Target, DUF3024 domain-containing protein from Saccharospirillum: MSASVENPVTLPEFVRRQAEHSLARFLEHRRRGIELTGQLYKTALVIQQTTPHPLTRETVTLPIALLNWHEDRWRLYFRGTRGRWLRVPDSPELSRPEPLLDAVYDDQLGIFWRQ
Starting design, an antibody Fv with VH and VL chains: VH: QVQLPESGPRLVKPSETLSLTCSVSGESIISYRNQWTWIRQHPGKGLEWIGNINATGSTEYSPSLKTRLTISIDTSKNQFYLRLNSATAADTAVYYCAREREIEENDVTLGYVMDVWGQGTTVTVSS VL: DIVMTQSPLSLPVTPGEPASISCRSSQSLPESPFGNYVDWYLQKPGQSPQLLIYLASNRASGVPDRFSGSGSGTYFTLKISRVEAEDVGVYYCMQSLQEPLTFGQGTKVEIK

Structure prediction before any mutation:
């Protein structure tokens, strides 16, 4: 998206480029990365999973994680019940997104990947 | 236009089961971006969330009603249902069904809202 | 359960003047990147509730720009910059952060 006129909150250019690079590498170096996509929106990096709908069997793409840049740090969110974006308990705030992307992929709490 | 008419008996005797139907028209109930919700409003009081159900049958219930409450869905009829056992006078209320719809911008989920409500149906629990 | 407490409970207004309704949560509501999980509904006389504001500050489709919402933490406000006669009814705040979803008691807005 172009932020040409009045874009109140967007990623700093360096951070945006860093996130794009980190996302691309993350998706390419993971076996299940083929199920995932990511996009940048405002200050967030949104991770989406493509999966068959359990009733219709149509392929759908659903958001499963969100990394938000705030006060020079990335913060990790998951989709709680009813699709709310909630902070992952005890998740660190980090200047780099890669450890948070790894946490999404590993999903030790079972709160990201959809069935 | 999505519409959510509620139907069911208007008078329920104490100890009997309160049963209501919400008929969804203008949209398929199996839409994966929606949840289907029951809310009630007691006489002279405000709104109380009862619970919801999604297209796969997964439910969430208000803790205060959970032991008496069943919400179910019939995707072939495009309907979902409220069943509240062991009715008492405290269950007298106007009952609404509502669609909880995902709000998104540029394919990014911002949140969920109850954007469409039924017209409401009054249920009285009385001898 | 998160308790939502509205003030005032009754708000007589004169058309053309501003109005303000507050809503306080019993605990701080964590903010998402897109806003706070507080929504505002209006129930006009004889009607079902209708959505006005979502995520604390976003107007729902078709809602006039005289309505605005704000707030964070435990304190949330709905403002009407110039009240019109059709704005009468009962206004409810609701937290949508966690189950059970809970509403404020309602604020009845009526013409003096």
């Amino acid at each position: 998206m172009s932020a040409s006129v009045e874009n109140p909150v967007t990623l700093p250019e360096f951070v945006r480029r860093q996130a794009e690079h980190s996302l691309a590498r993350f998706l390419e170096h993971r076996r299940r990365g083929i199920e995932l996509t990511g996009q940048l929106y405002k200050t967030a990096l949104v991770i989406q999973q493509t999966t068959p709908h359990p009733l219709t069997r149509e392929t759908v793409t659903l958001p499963i994680a969100l990394l938000n840049w705030h006060e020079d740090r990335w913060r990790l969110y998951f989709r709680g019940t009813r699709g709310r974006w909630l902070r992952v308990p005890d998740s660190p705030e980090l200047s780099r997104p890669e450890p948070l992307l790894d946490a999404v992929y590993d999903d030790q709490l079972g709160i990201f990947w959809r069935q | 236009q999505v519409q959510l008419p509620e139907s069911g008996p208007r008078l329920v005797k104490p100890s009997e089961t309160l049963s209501l139907t919400c008929s969804v028209s203008g949209e398929s109930i199996i839409s994966y971006r929606n949840q289907w919700t029951w809310i009630r409003q007691h006489p002279g009081k405000g709104l109380e969330w009862i619970g919801n159900i999604n297209a796969t049958g997964s439910t969430e219930y208000s803790p205060s009603l959970k032991t008496r409450l069943t919400i179910s869905i019939d995707t072939s009829k495009n309907q979902f249902y409220l069943r509240l056992n062991s009715a008492t006078a405290a269950d007298t209320a106007v009952y609404y069904c509502a669609r909880e719809r995902e709000i998104e911008e540029n394919d990014v989920t911002l949140g969920y809202v109850m954007d469409v409500w039924g017209q409401g149906t009054t249920v009285t629990v009385s001898s | 359960d998160i308790v939502m407490t509205q003030s005032p409970l009754s708000l007589p207004v004169t058309p053309g003047e501003p109005a303000s309704i507050s809503c306080r949560s019993s605990q701080s509501l964590p903010e998402s990147p897109f806003g706070n999980y507080v929504d505002w509904y209006l129930q006009k006389p004889g009607q079902s509730p209708q959505l006005l504001i979502y995520l604390a500050s976003n107007r729902a489709s078709g809602v006039p720009d005289r309505f605005s919402g704000s707030g964070s933490g435990t304190y949330f406000t709905l403002k009407i910059s110039r009240v019109e006669a059709e704005d009468v009814g009962v206004y409810y705040c609701m937290q949508s952060l966690q189950e059970p979803l809970t509403f404020g008691q309602g604020t009845k807005v009526e013409i003096k």

Every verdict on binding below comes from a model's scoring of the interface, and the structures are computed too; nothing here was measured.

### Round 1: VL P33L

The starting design was the first reference, with residues numbered sequentially along each chain. The mutation P33L, in CDR-L1, was predicted to destabilize the complex strongly, so the reference stayed as it was. In the reference, VL Pro33 sat against the target's Leu66, Asn68 and Tyr77. The model could not place Leu33 with any confidence, so its contacts are unknown. Leucine is as greasy as proline but more flexible, and the loss of proline's rigidity may be what mattered.

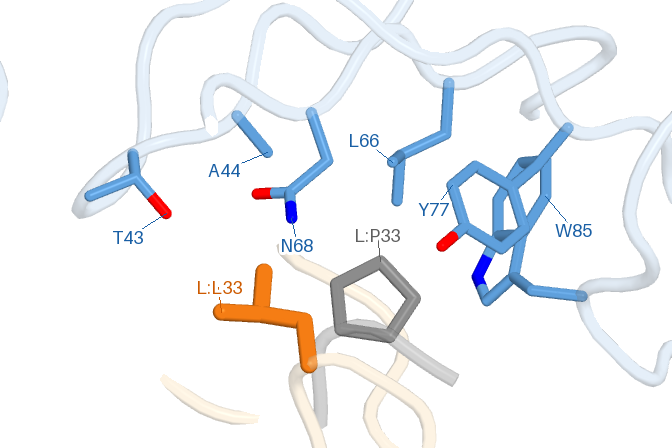
Close-up of VL P33L, with the old side chain in gray, the new one in orange and target residues, including Leu66, Asn68 and Tyr77, in blue. Dashes in these pictures mark polar contacts in a single prediction; a bond that most other predictions lack is treated as absent in the text.

### Round 2: VH E60Q

The mutation E60Q, in CDR-H2, was predicted to leave the stability of the complex essentially unchanged, and it was not carried forward. VH Glu60 made only glancing contact with the target's Thr81, and Gln60 did the same. The swap removed a negative charge while keeping a similar size. With so little contact at this edge, the charge probably had little to act on.

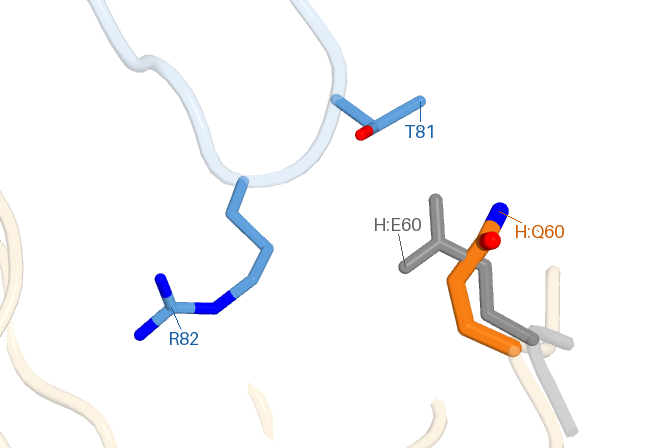
Close-up of VH E60Q, with the target's Thr81 and Arg82.

### Round 3: VL Y37K

The mutation Y37K, in CDR-L1, was predicted to destabilize the complex, and the reference was kept. VL Tyr37 had lain against the target's Arg84, and its side chain had hydrogen-bonded to the backbone of the target's Trp85. Lys37 held no lasting contact with the target. Around it, VH Gln35 and Asn52 gained hydrogen bonds to the target's Arg82 and VL Phe34 reached Ala44, but VH Glu100 lost its salt bridge with Arg82 and VL Leu101 its contact there. A likely reason is that lysine brought a positive charge towards an arginine and gave up the aromatic ring.

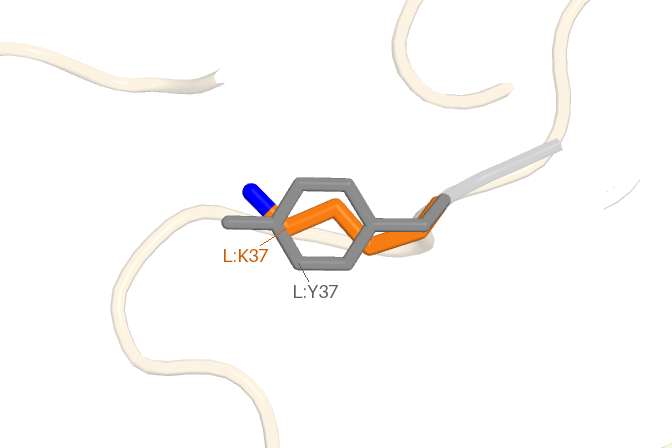
Close-up of VL Y37K, with the old binder laid onto the new pose; no target residue is close enough to be drawn.

### Round 4: VH I30G with VL P33R

Together, the mutations I30G, in CDR-H1, and P33R, in CDR-L1, were predicted to destabilize the complex strongly. The reference did not change. VH Ile30 had rested on the target's Leu55, and VL Pro33 on Leu66, Asn68 and Tyr77. Neither replacement could be placed reliably. Glycine has no side chain to cover Leu55, while arginine brought length and charge to a spot filled by a compact, nonpolar residue. Either change could have contributed, and this round cannot separate them.

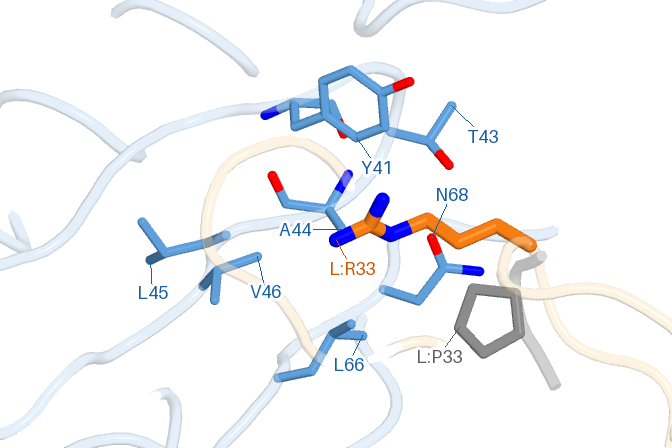
Close-up of VL P33R, with the variant laid onto the earlier design's pose, near the target's Leu66 and Asn68.

### Round 5: VH I30V with VL E99P

The pair I30V, in CDR-H1, and E99P, in CDR-L3, was predicted to make no real difference to stability, so neither mutation was adopted. VH Ile30 had touched the target's Leu55; Val30, slightly smaller but still greasy, rested on the neighbouring Thr56. VL Glu99 had lain against the target's Arg82, a contact that became marginal with Pro99. The simplest reading is that neither change mattered much, though two opposing effects could also have cancelled.

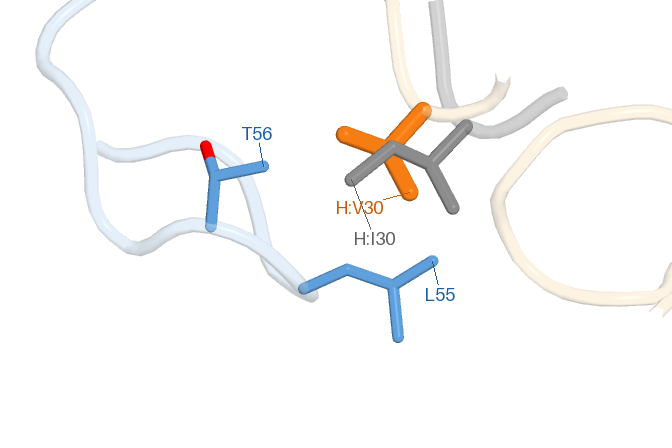
Close-up of VH I30V, with the target's Leu55 and Thr56.

### Round 6: VH D107H with VH Y112L

The mutations D107H and Y112L, both in CDR-H3, were together predicted to stabilize the complex, and both entered the new reference. The backbone of VH residue 107 hydrogen-bonded to the target's Gln48 before and after. VH Tyr112 had hydrogen-bonded to the target's Arg79 and covered Arg82 and Gly83; Leu112 kept only the contact with Arg82. On paper that is a loss of contacts, so the listed interactions do not explain the gain. Removing an acid at 107 and a polar aromatic at 112 happened at once, and the credit cannot be divided.

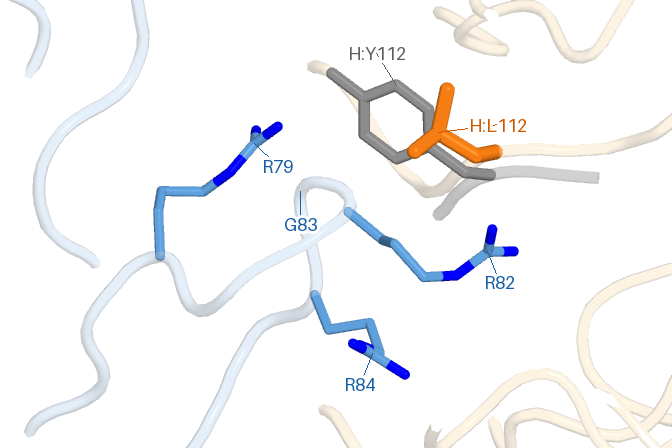
Close-up of VH Y112L, with the target's Arg79, Arg82 and Gly83.

### Round 7: VH N106Y with VL L101Y

Adding N106Y, in CDR-H3, and L101Y, in CDR-L3, was predicted to leave stability about where it was. The reference carried on unaltered. VH Asn106 had sat on the target's Tyr41; the larger Tyr106 kept that contact and also reached Asn7 and Pro8. VL Leu101 had rested on the target's Arg82, whereas Tyr101 hydrogen-bonded to Arg84. VH Asn52 also gained a hydrogen bond to Arg82. The extra contacts brought no predicted benefit, perhaps because the added loop contacts were worth little.

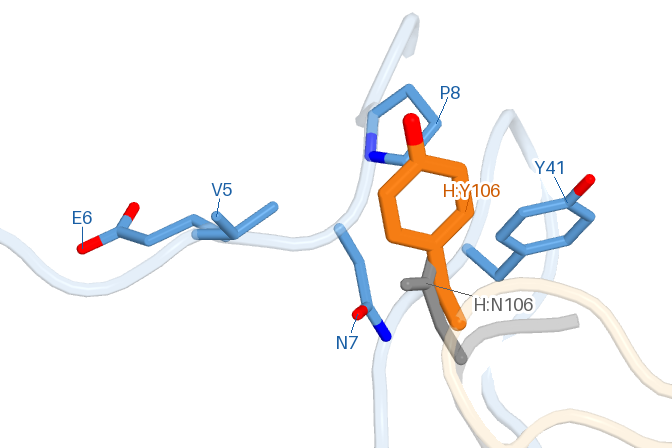
Close-up of VH N106Y, with the target's Asn7, Pro8 and Tyr41.

### Round 8: VH T109I with VL P33I

The combination of T109I, in CDR-H3, and P33I, in CDR-L1, was predicted to destabilize the complex strongly and was set aside. VH Ile109 kept the backbone hydrogen bond to the target's Trp85 and added contacts with Pro63 and Arg79. VL Ile33 touched the same Leu66, Asn68 and Tyr77 as proline had, and the backbone of VL Ser96 gained a hydrogen bond to Arg82. Nothing in these contacts accounts for so large a loss. As in Round 1, a greasy side chain in proline's place went with a poor result, but T109I may share the blame.

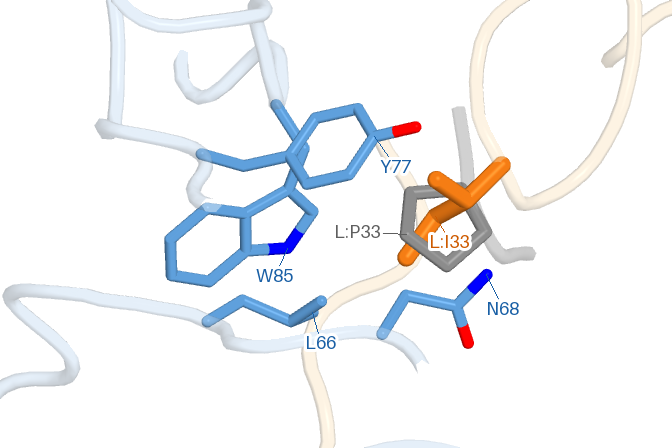
Close-up of VL P33I, with the target's Leu66, Asn68 and Tyr77.

### Round 9: VH E102H with VL L97I

With E102H, in CDR-H3, and L97I, in CDR-L3, the predicted stability hardly moved, and the reference was retained. VH Glu102 had formed a salt bridge with the target's Arg79; His102 made only light contact with Arg79, Arg82 and Gly83. VL Leu97 and its replacement Ile97 both hydrogen-bonded to Arg84 through the backbone, which a change of side chain can leave intact. Losing the salt bridge therefore carried no visible penalty, at least alongside L97I.

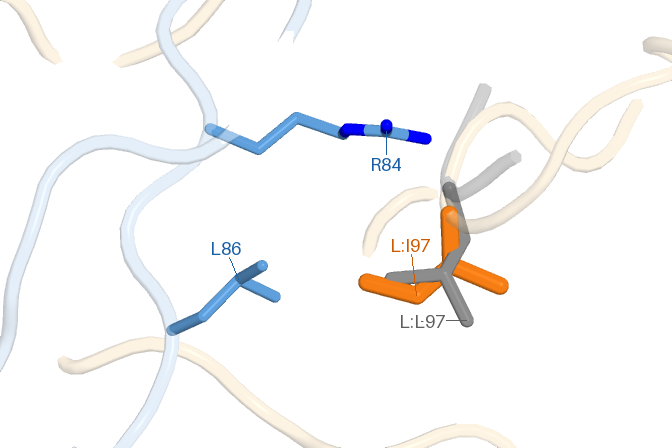
Close-up of VL L97I, with the target's Arg84 and Leu86.

### Round 10: VH E100S

The mutation E100S, in CDR-H3, was predicted neither to stabilize nor to destabilize the complex appreciably, and the glutamate remained. VH Glu100 had formed a salt bridge with the target's Arg82. Ser100, short and uncharged, had no lasting contact with the target. The bridge was apparently not essential, possibly because other binder residues also met Arg82.

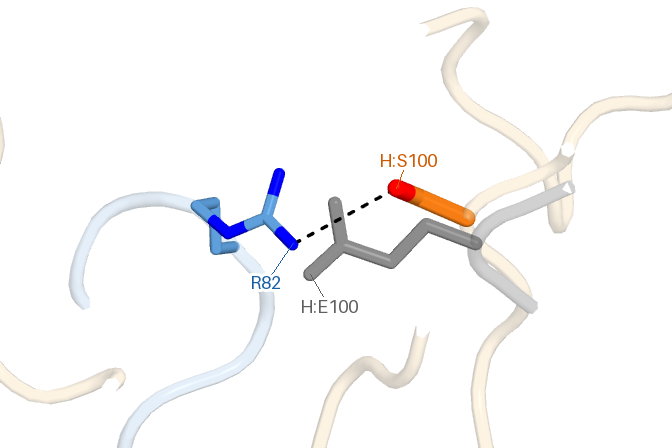
Close-up of VH E100S, with the target's Arg82.

### Round 11: VH Q35D with VH V108Y

Joining Q35D, in CDR-H1, to V108Y, in CDR-H3, was predicted to destabilize the complex, and the reference held. VH residue 35 made slight contact with the target's Arg82 both as glutamine and as aspartate. VH Val108 had nestled against the target's Gln39, Tyr41 and Val46; Tyr108 kept all three and added a side-chain hydrogen bond to the backbone of Tyr41. The contacts therefore do not show the cost. Tyrosine's greater bulk in a place held by small valine is one possible cause.

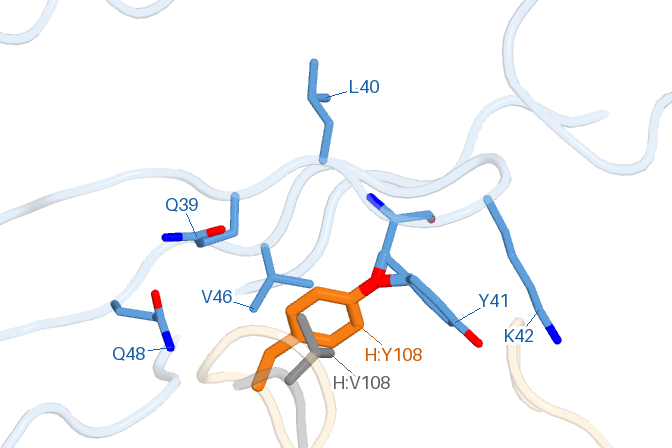
Close-up of VH V108Y, with the target's Gln39, Tyr41 and Val46.

### Round 12: VH Q35D

On its own, Q35D was predicted to have almost no effect on stability, and Gln35 was kept. Here VH Asp35 formed a salt bridge with the target's Arg82, where glutamine had made only slight contact. Opposite charges suit each other, yet the new bridge brought no predicted gain. The result also suggests that the loss in Round 11 came from V108Y, or from the two mutations acting together.

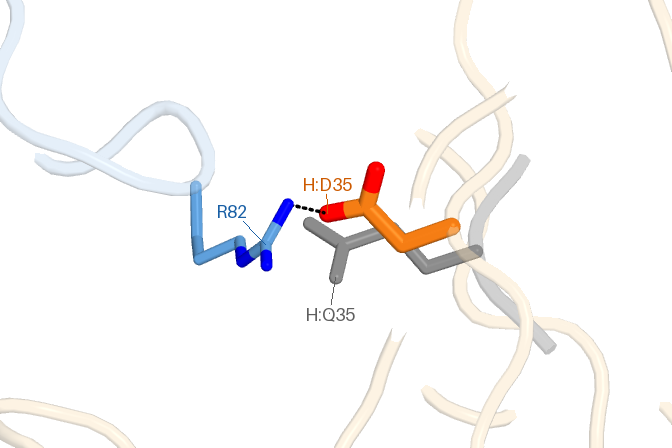
Close-up of VH Q35D, with the target's Arg82.

### Round 13: VH E100D

The mutation E100D, in CDR-H3, was predicted to stabilize the complex and joined the reference. VH Asp100, one carbon shorter than glutamate, kept the negative charge and the salt bridge with the target's Arg82. Elsewhere, VH Glu105 gained a salt bridge with Lys42, and the backbone of VH Leu112 gained hydrogen bonds to Arg82, while VL Glu99 lost its contact and salt bridge there. Since the bridge at 100 was already present, the gain may lie in how the shorter acid let the surroundings settle.

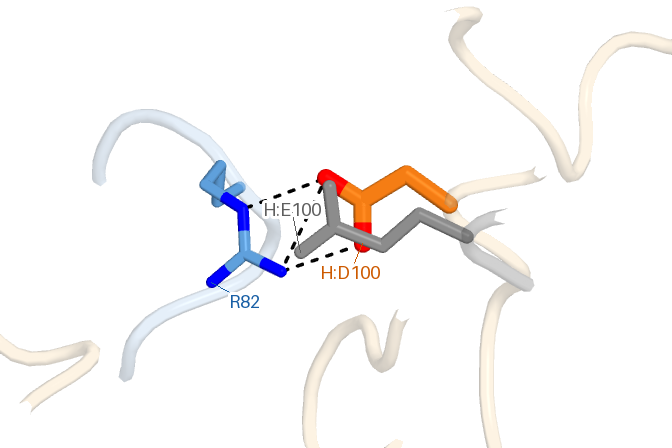
Close-up of VH E100D, with the target's Arg82.

### Round 14: VH T109S with VL S96A

The mutations T109S, in CDR-H3, and S96A, in CDR-L3, were together predicted to stabilize the complex, and both were carried forward. VH Thr109 had touched the target's Arg79 and hydrogen-bonded to Trp85 through its backbone. Ser109 kept the backbone bond, gained a hydrogen bond to Arg79 and rested on Pro63. VL residue 96 held its backbone hydrogen bond to Arg84 throughout, and VH Glu105 lost its salt bridge with Lys42. The small, polar serine may suit Arg79 well, but S96A was not tested separately.

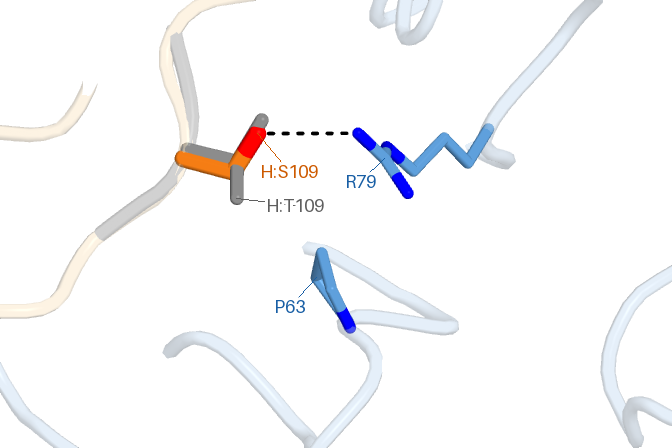
Close-up of VH T109S, with the target's Pro63 and Arg79.

### Round 15: VH I30T

The mutation I30T, in CDR-H1, was predicted to leave the complex about as stable as before, and Ile30 stayed. VH Ile30 had covered the target's Leu55 and Thr56; Thr30, smaller and more polar, only grazed them and His53. VH Thr56 gained a contact with the target's Pro54. This edge of the interface seems to ask little of the side chain at 30.

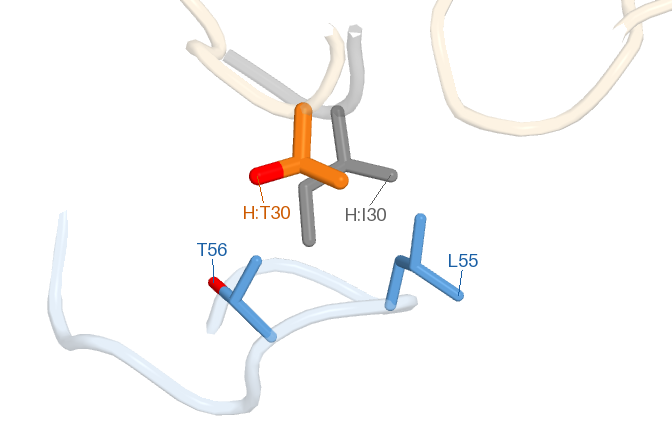
Close-up of VH I30T, with the target's Leu55 and Thr56.

The best design overall was the reference left by Round 14, predicted to be far more stable in complex than the start. It carries VH E100D, D107H, T109S and Y112L, and VL S96A.

Final design: VH: QVQLPESGPRLVKPSETLSLTCSVSGESIISYRNQWTWIRQHPGKGLEWIGNINATGSTEYSPSLKTRLTISIDTSKNQFYLRLNSATAADTAVYYCARDREIEENHVSLGLVMDVWGQGTTVTVSS VL: DIVMTQSPLSLPVTPGEPASISCRSSQSLPESPFGNYVDWYLQKPGQSPQLLIYLASNRASGVPDRFSGSGSGTYFTLKISRVEAEDVGVYYCMQALQEPLTFGQGTKVEIK

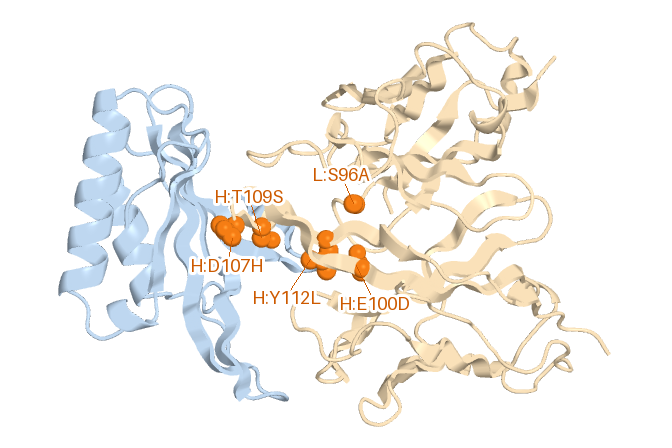
The whole final complex, with the target in pale blue, the binder in pale orange and the side chains that differ from the start as orange spheres.

### What this target wants from a binder

The predictions favor a rigid, compact, nonpolar residue at VL 33, against the target's Leu66, Asn68 and Tyr77. Leucine alone was strongly unfavorable there, and arginine and isoleucine fared as badly in combinations. At VL 37, beside Arg84 and Trp85, they favor tyrosine over lysine.

CDR-H3 carried most of the gains. Aspartate was preferred at VH 100, facing Arg82. Serine at 109, near Pro63 and Arg79, looks promising, as do histidine at 107 and leucine at 112, although each arrived with a partner. Small valine at 108 is the safer choice beside Tyr41 and Val46, since tyrosine came with a predicted loss.

The target's Arg79, Arg82 and Arg84 invite acidic side chains, but a salt bridge is no guarantee of a gain. Losing one at VH 100, or at VH 102 alongside another mutation, cost nothing visible, and adding one at VH 35 gained nothing. VH 30 accepted valine or threonine, and VH 60 accepted glutamine, so these edges offer room for change more than a route to improvement.

What the predictions advise against is replacing the proline at VL 33, placing a lysine at VL 37 and, with less certainty, putting bulkier side chains at VH 108 or 109. Counting contacts is also a poor guide: several variants kept or added them and were still predicted to be no better, or worse.